The target is a bacterial peptide-methionine (R)-S-oxide reductase.

Target sequence: MAMGTYPVTRSDEEWRRLLTPEQFQMLREGGAERPDTSHLVHEKRAGTFYCIGCNSAVFETAMKFESGTGWPSFSGPIAGAVEMVEDDNYPGGHHAGYGTVRTEVRCANCGSHIGHVFTDGPPPSGLRYCANGIGLSFTPAS

Starting minibinder sequence: MERRELFDRVAEIIEEMIEESEDGEFNPERFLEELRERGFTEEEQEFGLDTFYEYMHWYKRRRRQ

Computed backbone of the complex, before any changes:
């Protein structure tokens, strides 16, 4: 399989030691948080959002917007901070007549799942990076 | 319709489906049919389907515990 594709690589045992069970499930097993449960959904202070698994900077508040959803949303990442991967692991497999492929967003430093990106975001990119707040930590700029 | 109101309505339908469903029986076609019956536009249905799948990542992962 892909070998050494991320600068930070840890065994599952090591990840489980560093993360709560809920964080592990989200970051390492591709889960999601229930909408409207993260304090980061409406975080507006100037600052930086970090991957909670490896402490790599991923988003800044200037990239954040109110999407009208229950998940933290960004128009783009810090340059080079994420990897976008085709994701066909929808629950229940593919279903006739409707789109089933999404684009997963991973931390480029450790490969942890962050969320998905959609094309219904604001100009100029038109992109909405939908992130699980449980996988992020926030540090205000001062 | 405003995106927050759209999201809230979609989420309510999804939560009802979760409440009424048995394991692994979430049908996106049934979900979209429900949206159409309530008068959602094609664009709103696309957003709804994206939201539906994000919800299912939470729900499916929770059940595997």
């Amino acid at each position: 399989m892909a070998m050494g594709t991320y600068p930070v690589t840890r065994s599952d045992e090591e990840w489980r030691r560093l993360l709560t069970p809920e964080q592990f499930q989200m970051l390492r097993e591709g889960g999601a948080e229930r909408p409207d449960t993260s304090h980061l959904v409406h975080e507006k202070r100037a600052g930086t959002f970090y991957c909670i698994g490896c402490n790599s900077a991923v988003f800044e508040t200037a990239m954040k917007f109110e999407s009208g959803t229950g998940w933290p949303s960004f128009s783009g990442p810090i340059a080079g901070a994420v990897e976008m991967v085709e994701d066909d692991n929808y629950p229940g497999g593919h279903h006739a007549g409707y789109g089933t492929v999404r684009t997963e967003v991973r931390c480029a430093n450790c490969g942890s799942h962050i969320g998905h990106v959609f094309t219904d975001g604001p100009p100029p990119s038109g992109l909405r990076y939908c992130a699980n707040g449980i996988g992020l930590s926030f540090t205000p700029a001062s | 319709m405003e995106r927050r109101e759209l999201f809230d309505r979609v989420a309510e339908i999804i939560e009802e489906m979760i409440e009424e469903s048995e394991d692994g029986e979430f049908n996106p076609e049934r979900f979209l049919e429900e949206l159409r019956e309530r008068g959602f536009t094609e664009e709103e249905q696309e957003f709804g389907l994206d939201t539906f799948y994000e919800y299912m990542h939470w729900y499916k992962r929770r059940r595997r515990q």

Every structure and outcome here reflects a computational prediction of the interface, and none is a laboratory measurement.

## Variant 1: L32->T/Y55->L

L32->T/Y55->L, applied to the starting binder, yields a much looser predicted binder of the target. Originally, L32 in binder helix 2 rests against target Y98, and Y55 in helix 3 against target P35. The variant has no reliable modelled placement. Both replacements shrink a side chain and may cost hydrophobic contact, but their effects cannot be separated.

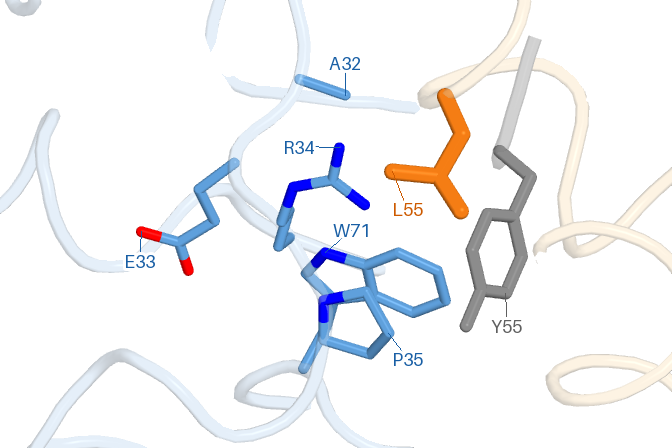
Y55->L near target P35 and W71, with the old side chain in gray, the new one in orange and target residues in blue. These views use one predicted model apiece and draw its polar contacts as dashes; a bond that most other predictions lack is treated as absent in the text.

## Variant 2: R4->Y

On this prediction, R4->Y would make binding far weaker. R4, in binder helix 1, forms a salt bridge with target D36, lies against G68 and hydrogen bonds to the T69 backbone. With tyrosine, the docking becomes uncertain. A neutral ring probably cannot stand in for a flexible, positive side chain that serves both an acid and a nearby backbone.

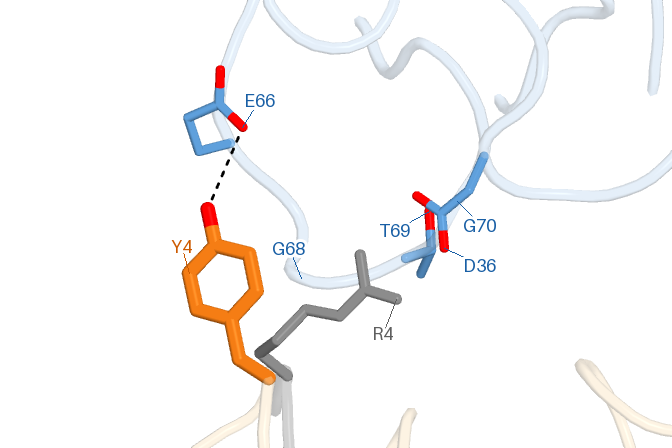
R4->Y beside target D36, G68 and T69.

## Variant 3: F26->S/R61->Q

With F26->S/R61->Q, the modelled complex seems about as tightly bound as before. Binder loop position 26 has no consistent target contact with either residue. R61, in helix 3, lies against target Q25, E29 and G31 and hydrogen bonds to that E29's backbone. Glutamine instead bonds to Q25 and the A32 backbone, while binder L32 leaves target Y98. The new polar contacts may offset the lost ones.

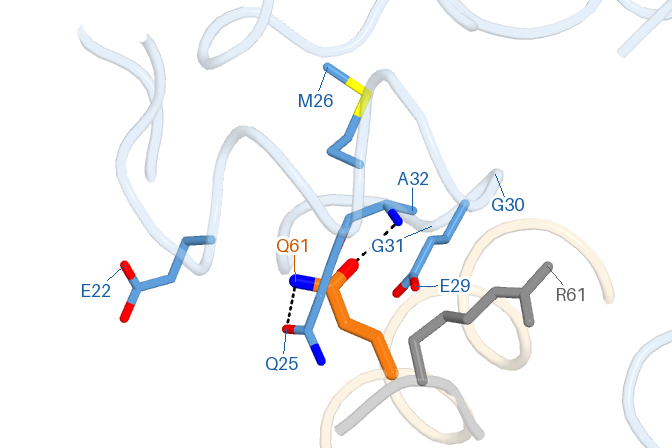
R61->Q among target Q25, E29, G31 and A32.

## Variant 4: F7->H/D50->E

Predicted engagement of the target by the F7->H/D50->E variant wanes sharply. F7, in binder helix 1, nestles among target P35, T69, G70 and W71, while D50 in helix 3 touches target F118. No dependable arrangement emerges for the variant. Histidine is plausibly too polar for the phenylalanine's niche, though the longer acid at 50 could also be responsible.

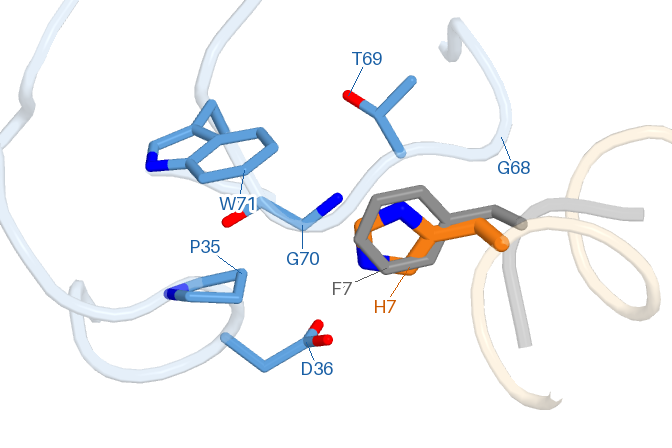
F7->H among target P35, T69, G70 and W71.

## Variant 5: Y55->G/Q65->S

Once Y55->G/Q65->S is made, the binder is expected to grip the target far more loosely than the best design so far, still the starting sequence. Binder Y55 covers target P35, and the terminal Q65 hydrogen bonds to target Q25. The variant's position on the target is unresolved. Glycine removes the ring and tends to destabilize helices, a likely cost, although the serine's share is unknown.

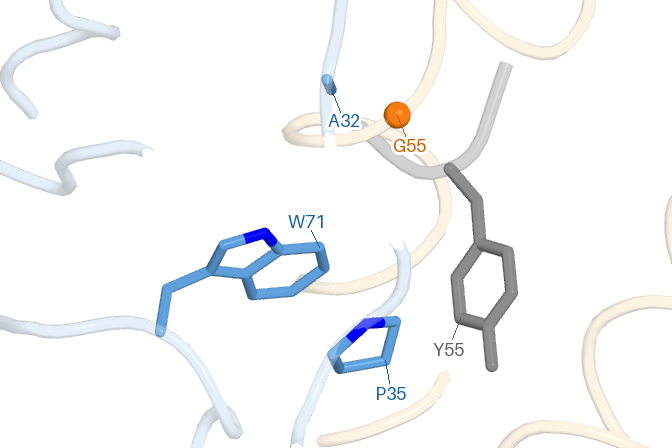
Y55->G near target A32, P35 and W71.

## Variant 6: R61->L

R61->L yields a binder predicted to be roughly equivalent to the best design so far. Leucine keeps the contacts with target Q25 and G31 but gives up those with target E29, including the backbone hydrogen bond. This suggests that binder position 61 needs neither a positive charge nor that bond.

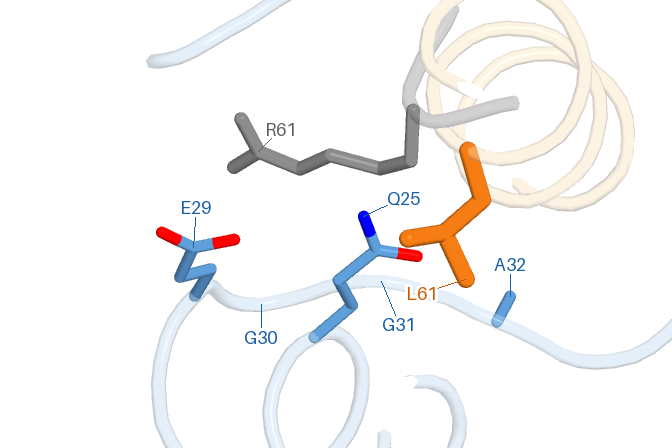
R61->L beside target Q25, E29 and G31.

## Variant 7: R4->Y/D50->I

On this prediction, R4->Y/D50->I would weaken binding greatly. The binder gives up the arginine that pairs with target D36 and puts a hydrophobic residue where D50 meets target F118. No trustworthy docking results. Because R4->Y is so damaging alone, this variant says little about isoleucine at 50.

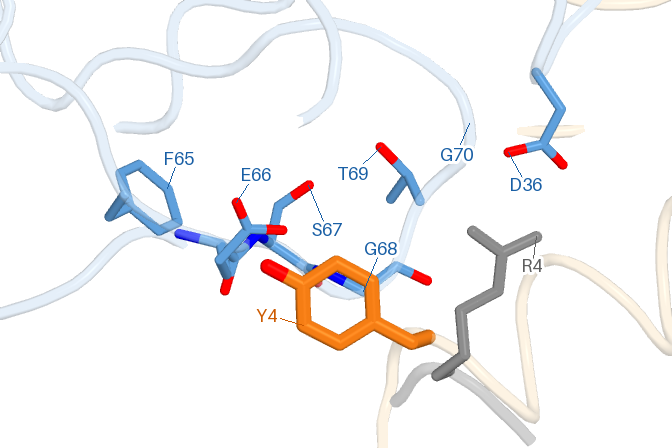
R4->Y near target D36, G68 and T69, with the variant laid onto the earlier design's pose.

## Variant 8: H57->R

With H57->R, the predicted complex seems just about as tightly bound. H57, in binder helix 3, hydrogen bonds to target R102. Arginine reaches the target's G30 backbone and H116 and forms a salt bridge with D87, but brings its positive charge close to R102. Binder K60 and Q65 also lose their contacts with target P91 and Q25, respectively. Gains and penalties appear to cancel.

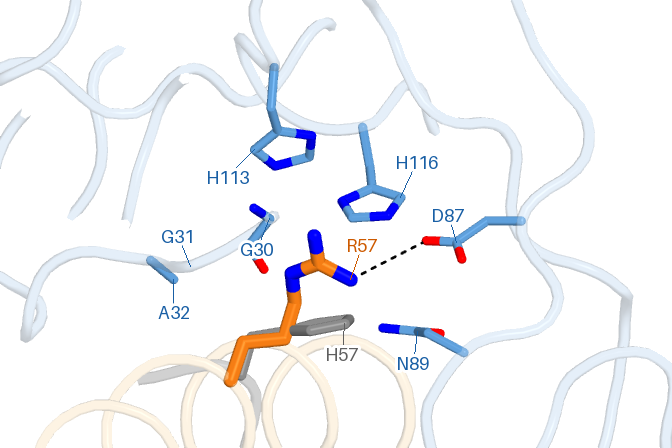
H57->R near target G30, D87 and H116.

## Variant 9: Y53->E/W58->Q

Computed engagement by the Y53->E/W58->Q variant falls steeply. In binder helix 3, Y53 lies against target Y90, P91 and R102, and W58 spreads over target A32, E33 and R34. The variant finds no convincing fit. Trading both broad rings for smaller polar groups probably sacrifices buried surface, but neither replacement can be singled out.

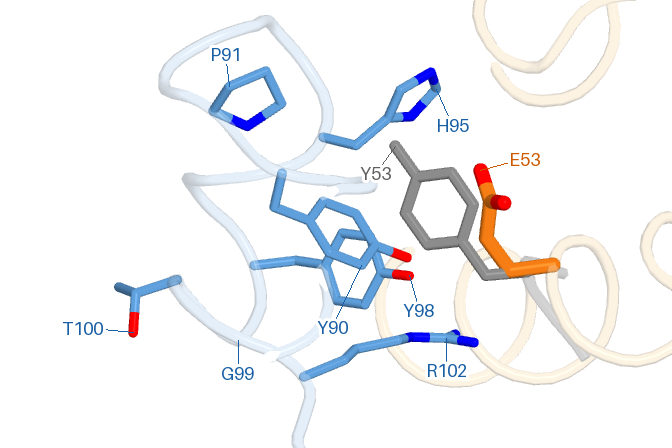
Y53->E near target Y90, P91 and R102.

## Variant 10: F26->A/H57->S

Once F26->A/H57->S is made, the binder is expected to grip about as tightly as the best design so far. Binder A26 just grazes target Y90, where phenylalanine had no lasting contact. S57 only brushes target A32 and R102, giving up the histidine's hydrogen bond. That bond therefore looks dispensable in this setting.

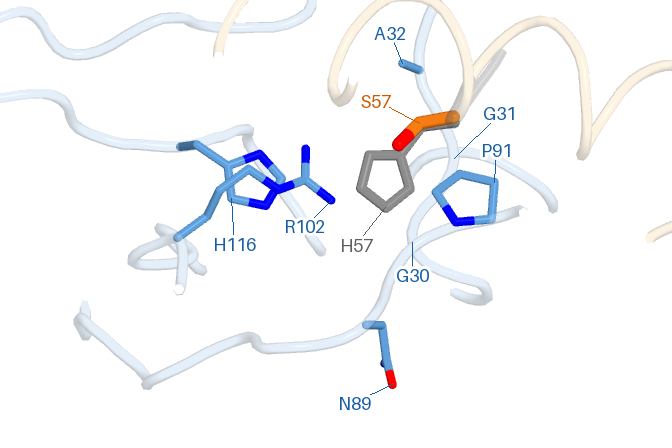
H57->S near target A32 and R102.

## Variant 11: P28->A

P28->A yields a much tighter predicted binder of the target. P28, in binder helix 2, has no regular target contact, whereas A28 forms a backbone-to-backbone hydrogen bond with target G92. Proline lacks an amide hydrogen and constrains the chain, so alanine may both supply a donor and let this region settle differently.

Binder E29 moves from target Y98 to a hydrogen bond with H95. Binder L32 also meets H95, and binder Q45 bonds to Y98, while binder K60 leaves target P91. This becomes the best design so far, and P28->A is carried forward.

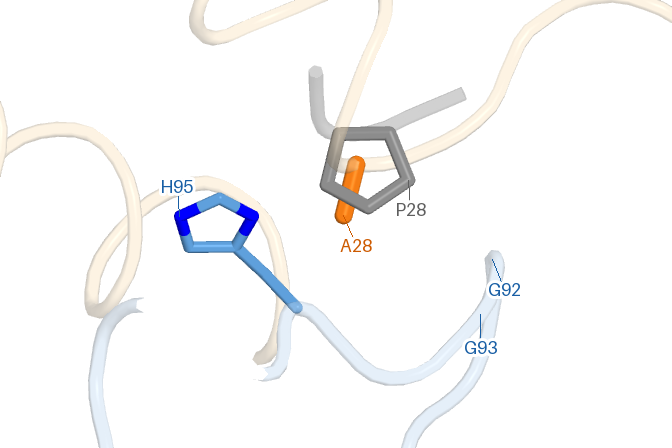
P28->A beside target G92, G93 and H95.

## Variant 12: H57->R

On this prediction, H57->R added to the A28 design would make binding much weaker. Here binder H57 lies against target N89, P91 and H116 and hydrogen bonds to R102. Arginine again pairs with target D87 and bonds to the G30 backbone, now also to H116, while sitting near the positive R102.

Binder A28 loses its bond to target G92, and binder Y53 its bonds to the G93 and H95 backbone. Arginine may disturb the new fit against this loop, which would explain why a replacement that is neutral in variant 8 is costly here.

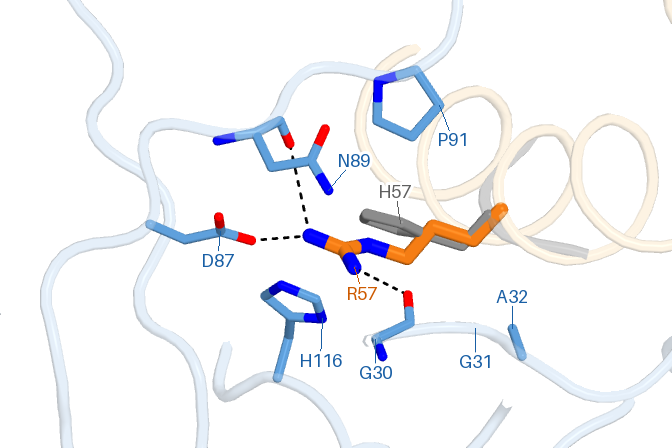
H57->R near target G30, D87, P91 and H116.

## Variant 13: A11->I/H57->D

With A11->I/H57->D, the modelled complex seems more tightly bound. In binder helix 1, I11 lightly touches target P35, where alanine made no stable contact. D57 exchanges the histidine's packing and hydrogen bond for a salt bridge with target R102.

The gain comes even though binder A28 loses its G92 bond and binder L32 leaves target H95 and Y98. Charge complementarity is an appealing explanation, but neither replacement is tested alone. Both join P28->A in the best design so far.

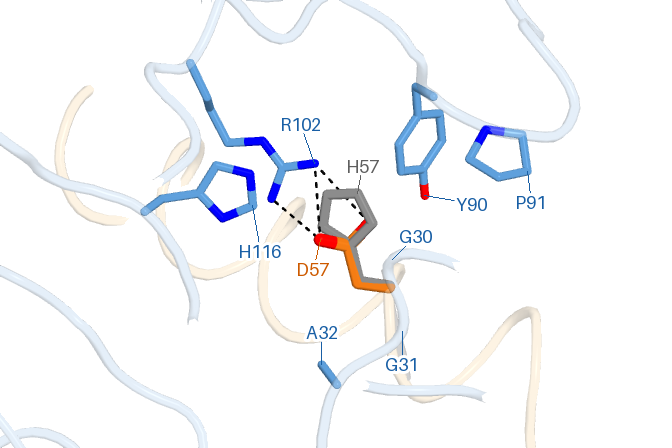
H57->D near target Y90, R102 and H116.

## Variant 14: G24->E

Predicted engagement by the G24->E variant persists essentially unchanged. Neither residue at this binder loop position holds a contact with the target. Elsewhere, binder E29 and L32 settle against target Y98, and binder D57 against target Y90, without evident benefit. The glutamate is not kept.

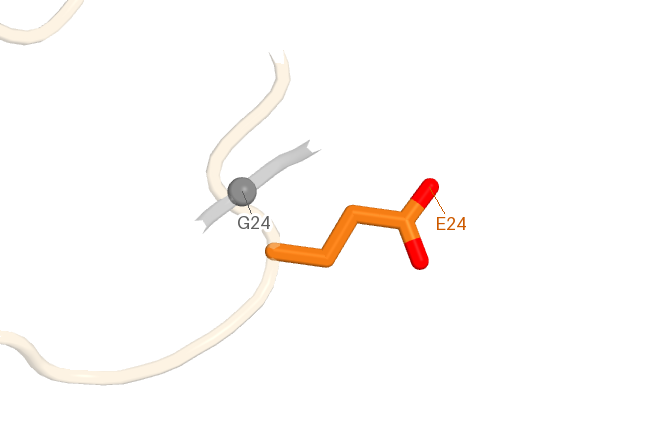
G24->E, with no target residue close enough to be drawn.

## Variant 15: D50->N/Y53->Q

Once D50->N/Y53->Q is made, the binder is expected to hold the target about as tightly as the best design so far. Binder N50 stays against target F118 and adds a hydrogen bond to D120. Q53 still touches target R102 but lacks the tyrosine's Y90 contact and the backbone hydrogen bond with R102.

Binder R3 trades its salt bridge with target D120 for a bond to that residue's backbone and leaves G68. Binder R4 loses its T69 bond, while binder E46 gains one to target T119. The rearrangement appears to balance out.

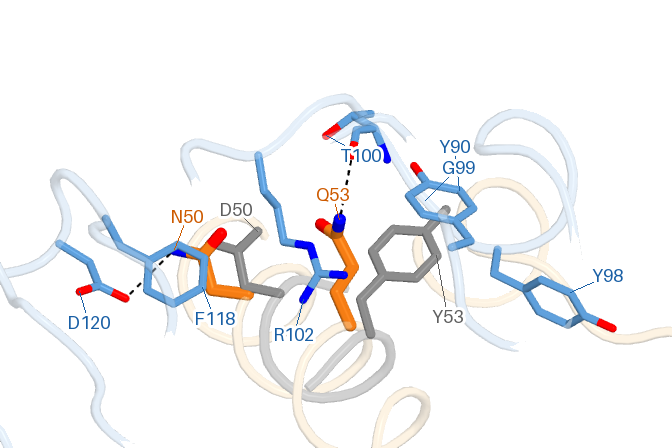
D50->N/Y53->Q near target Y90, R102, F118 and D120.

## Variant 16: D50->N

D50->N alone yields a predicted binder on a par with the best design so far. Asparagine again keeps target F118 and bonds to D120, while binder R3 again swaps its D120 salt bridge for a backbone bond. Binder E29 and L32 pick up target H95 and Y98, respectively. An amide suits a neighboring acid, but the lost salt bridge may consume the benefit.

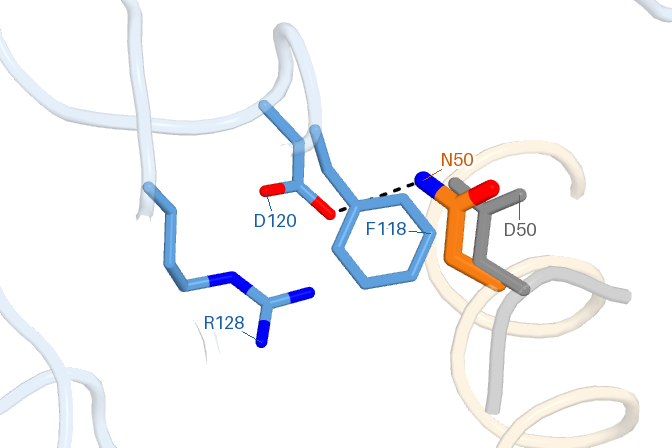
D50->N near target F118, D120 and R128.

## Variant 17: G24->E/W58->Y

On this prediction, G24->E/W58->Y would make binding little different. Binder E24 again stays clear of the target. Y58 covers target A32, E33 and R34 as tryptophan does and adds a hydrogen bond to R34, while binder L32 regains target Y98. Since G24->E is neutral alone, tyrosine seems an adequate substitute, probably because it preserves a flat aromatic face.

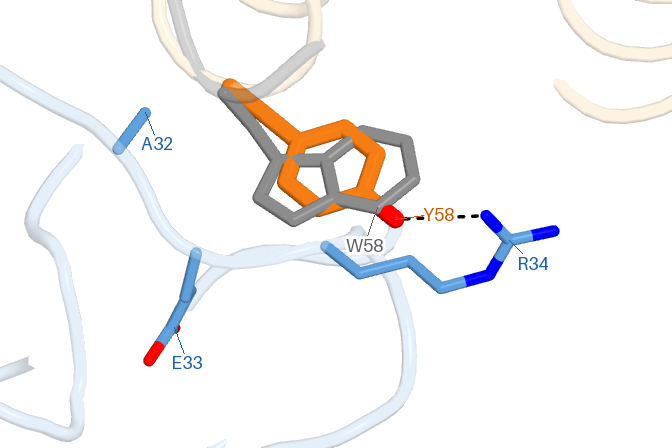
W58->Y against target A32, E33 and R34.

## Variant 18: N27->M/Y53->Q

With N27->M/Y53->Q, the computed complex seems about as tightly bound. In the binder loop, M27 skims target G92 and H94, where asparagine had no persistent contact. Q53 rests on target P91 and R102, losing Y90 and the backbone bond. Binder F52 meets target G92, and binder M56 meets both P91 and G92, perhaps compensating for the missing ring.

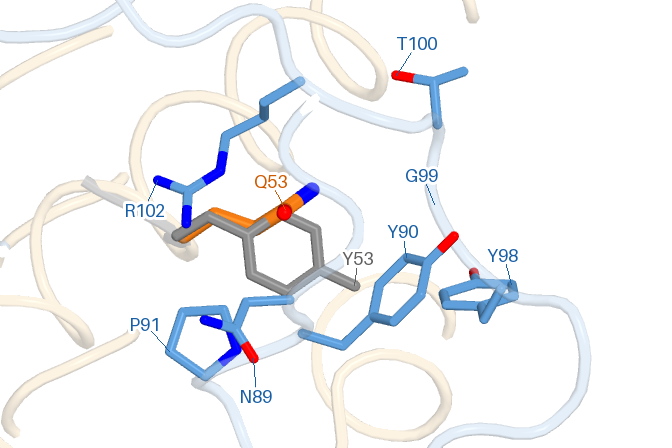
Y53->Q near target Y90, P91 and R102.

## Variant 19: Y53->Q

Modelled engagement by the Y53->Q variant holds roughly steady. Of position 53's contacts, only the packing against target R102 remains. Binder A28 recovers its backbone bond with target G92, while binder F52 and M56 meet G92 and P91, respectively. The tyrosine appears replaceable here, possibly because other residues take up contact with the same target loop.

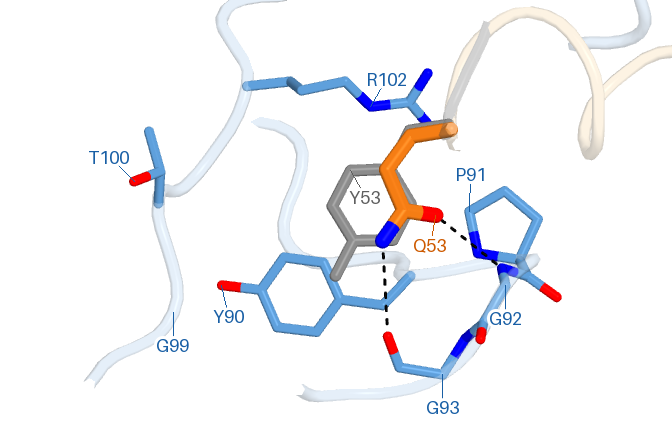
Y53->Q near target Y90, P91, G92 and R102.

## The resulting design

The overall best is variant 13, carrying A11->I/P28->A/H57->D. It has a confidently modelled interface and is predicted to bind far more tightly than the starting design.

Final sequence: MERRELFDRVIEIIEEMIEESEDGEFNAERFLEELRERGFTEEEQEFGLDTFYEYMDWYKRRRRQ

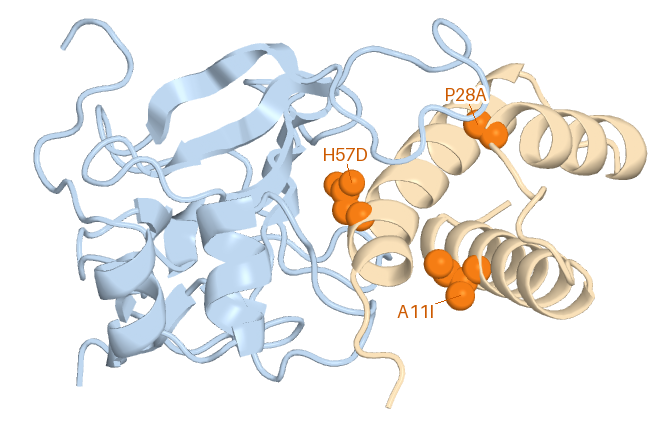
The final complex, with the target in pale blue, the binder in pale orange and side chains that differ from the start as orange spheres.

## What this target wants

The predictions favor an interface carried by binder helices 1 and 3. In helix 1, they favor arginine at 4, facing target D36 and the T69 backbone; tyrosine there is one to avoid. Binder R3 and E15 add salt bridges with target D120 and R34, though neither position is varied.

Large rings appear to suit the target surface spanning A32 to P35 and T69 to W71: binder F7, Y55, and tryptophan or tyrosine at 58. Variants that put smaller or more polar non-aromatic residues at 55 or 58, or histidine at 7, fare much worse, but each contains a second replacement, so that caution is tentative.

Near target R102, the best design presents the acids E54, which is untested, and D57, whose gain is shared with I11. Arginine at 57 is disfavored once A28 is present. Alanine in place of proline at binder position 28 gives the clearest predicted improvement, although its bond to target G92 is absent from the final model, so that bond may not be the whole reason.

Binder positions 24, 26 and 61 appear tolerant, as do asparagine at 50 and glutamine at 53. At those positions, new contacts bring no clear predicted gain.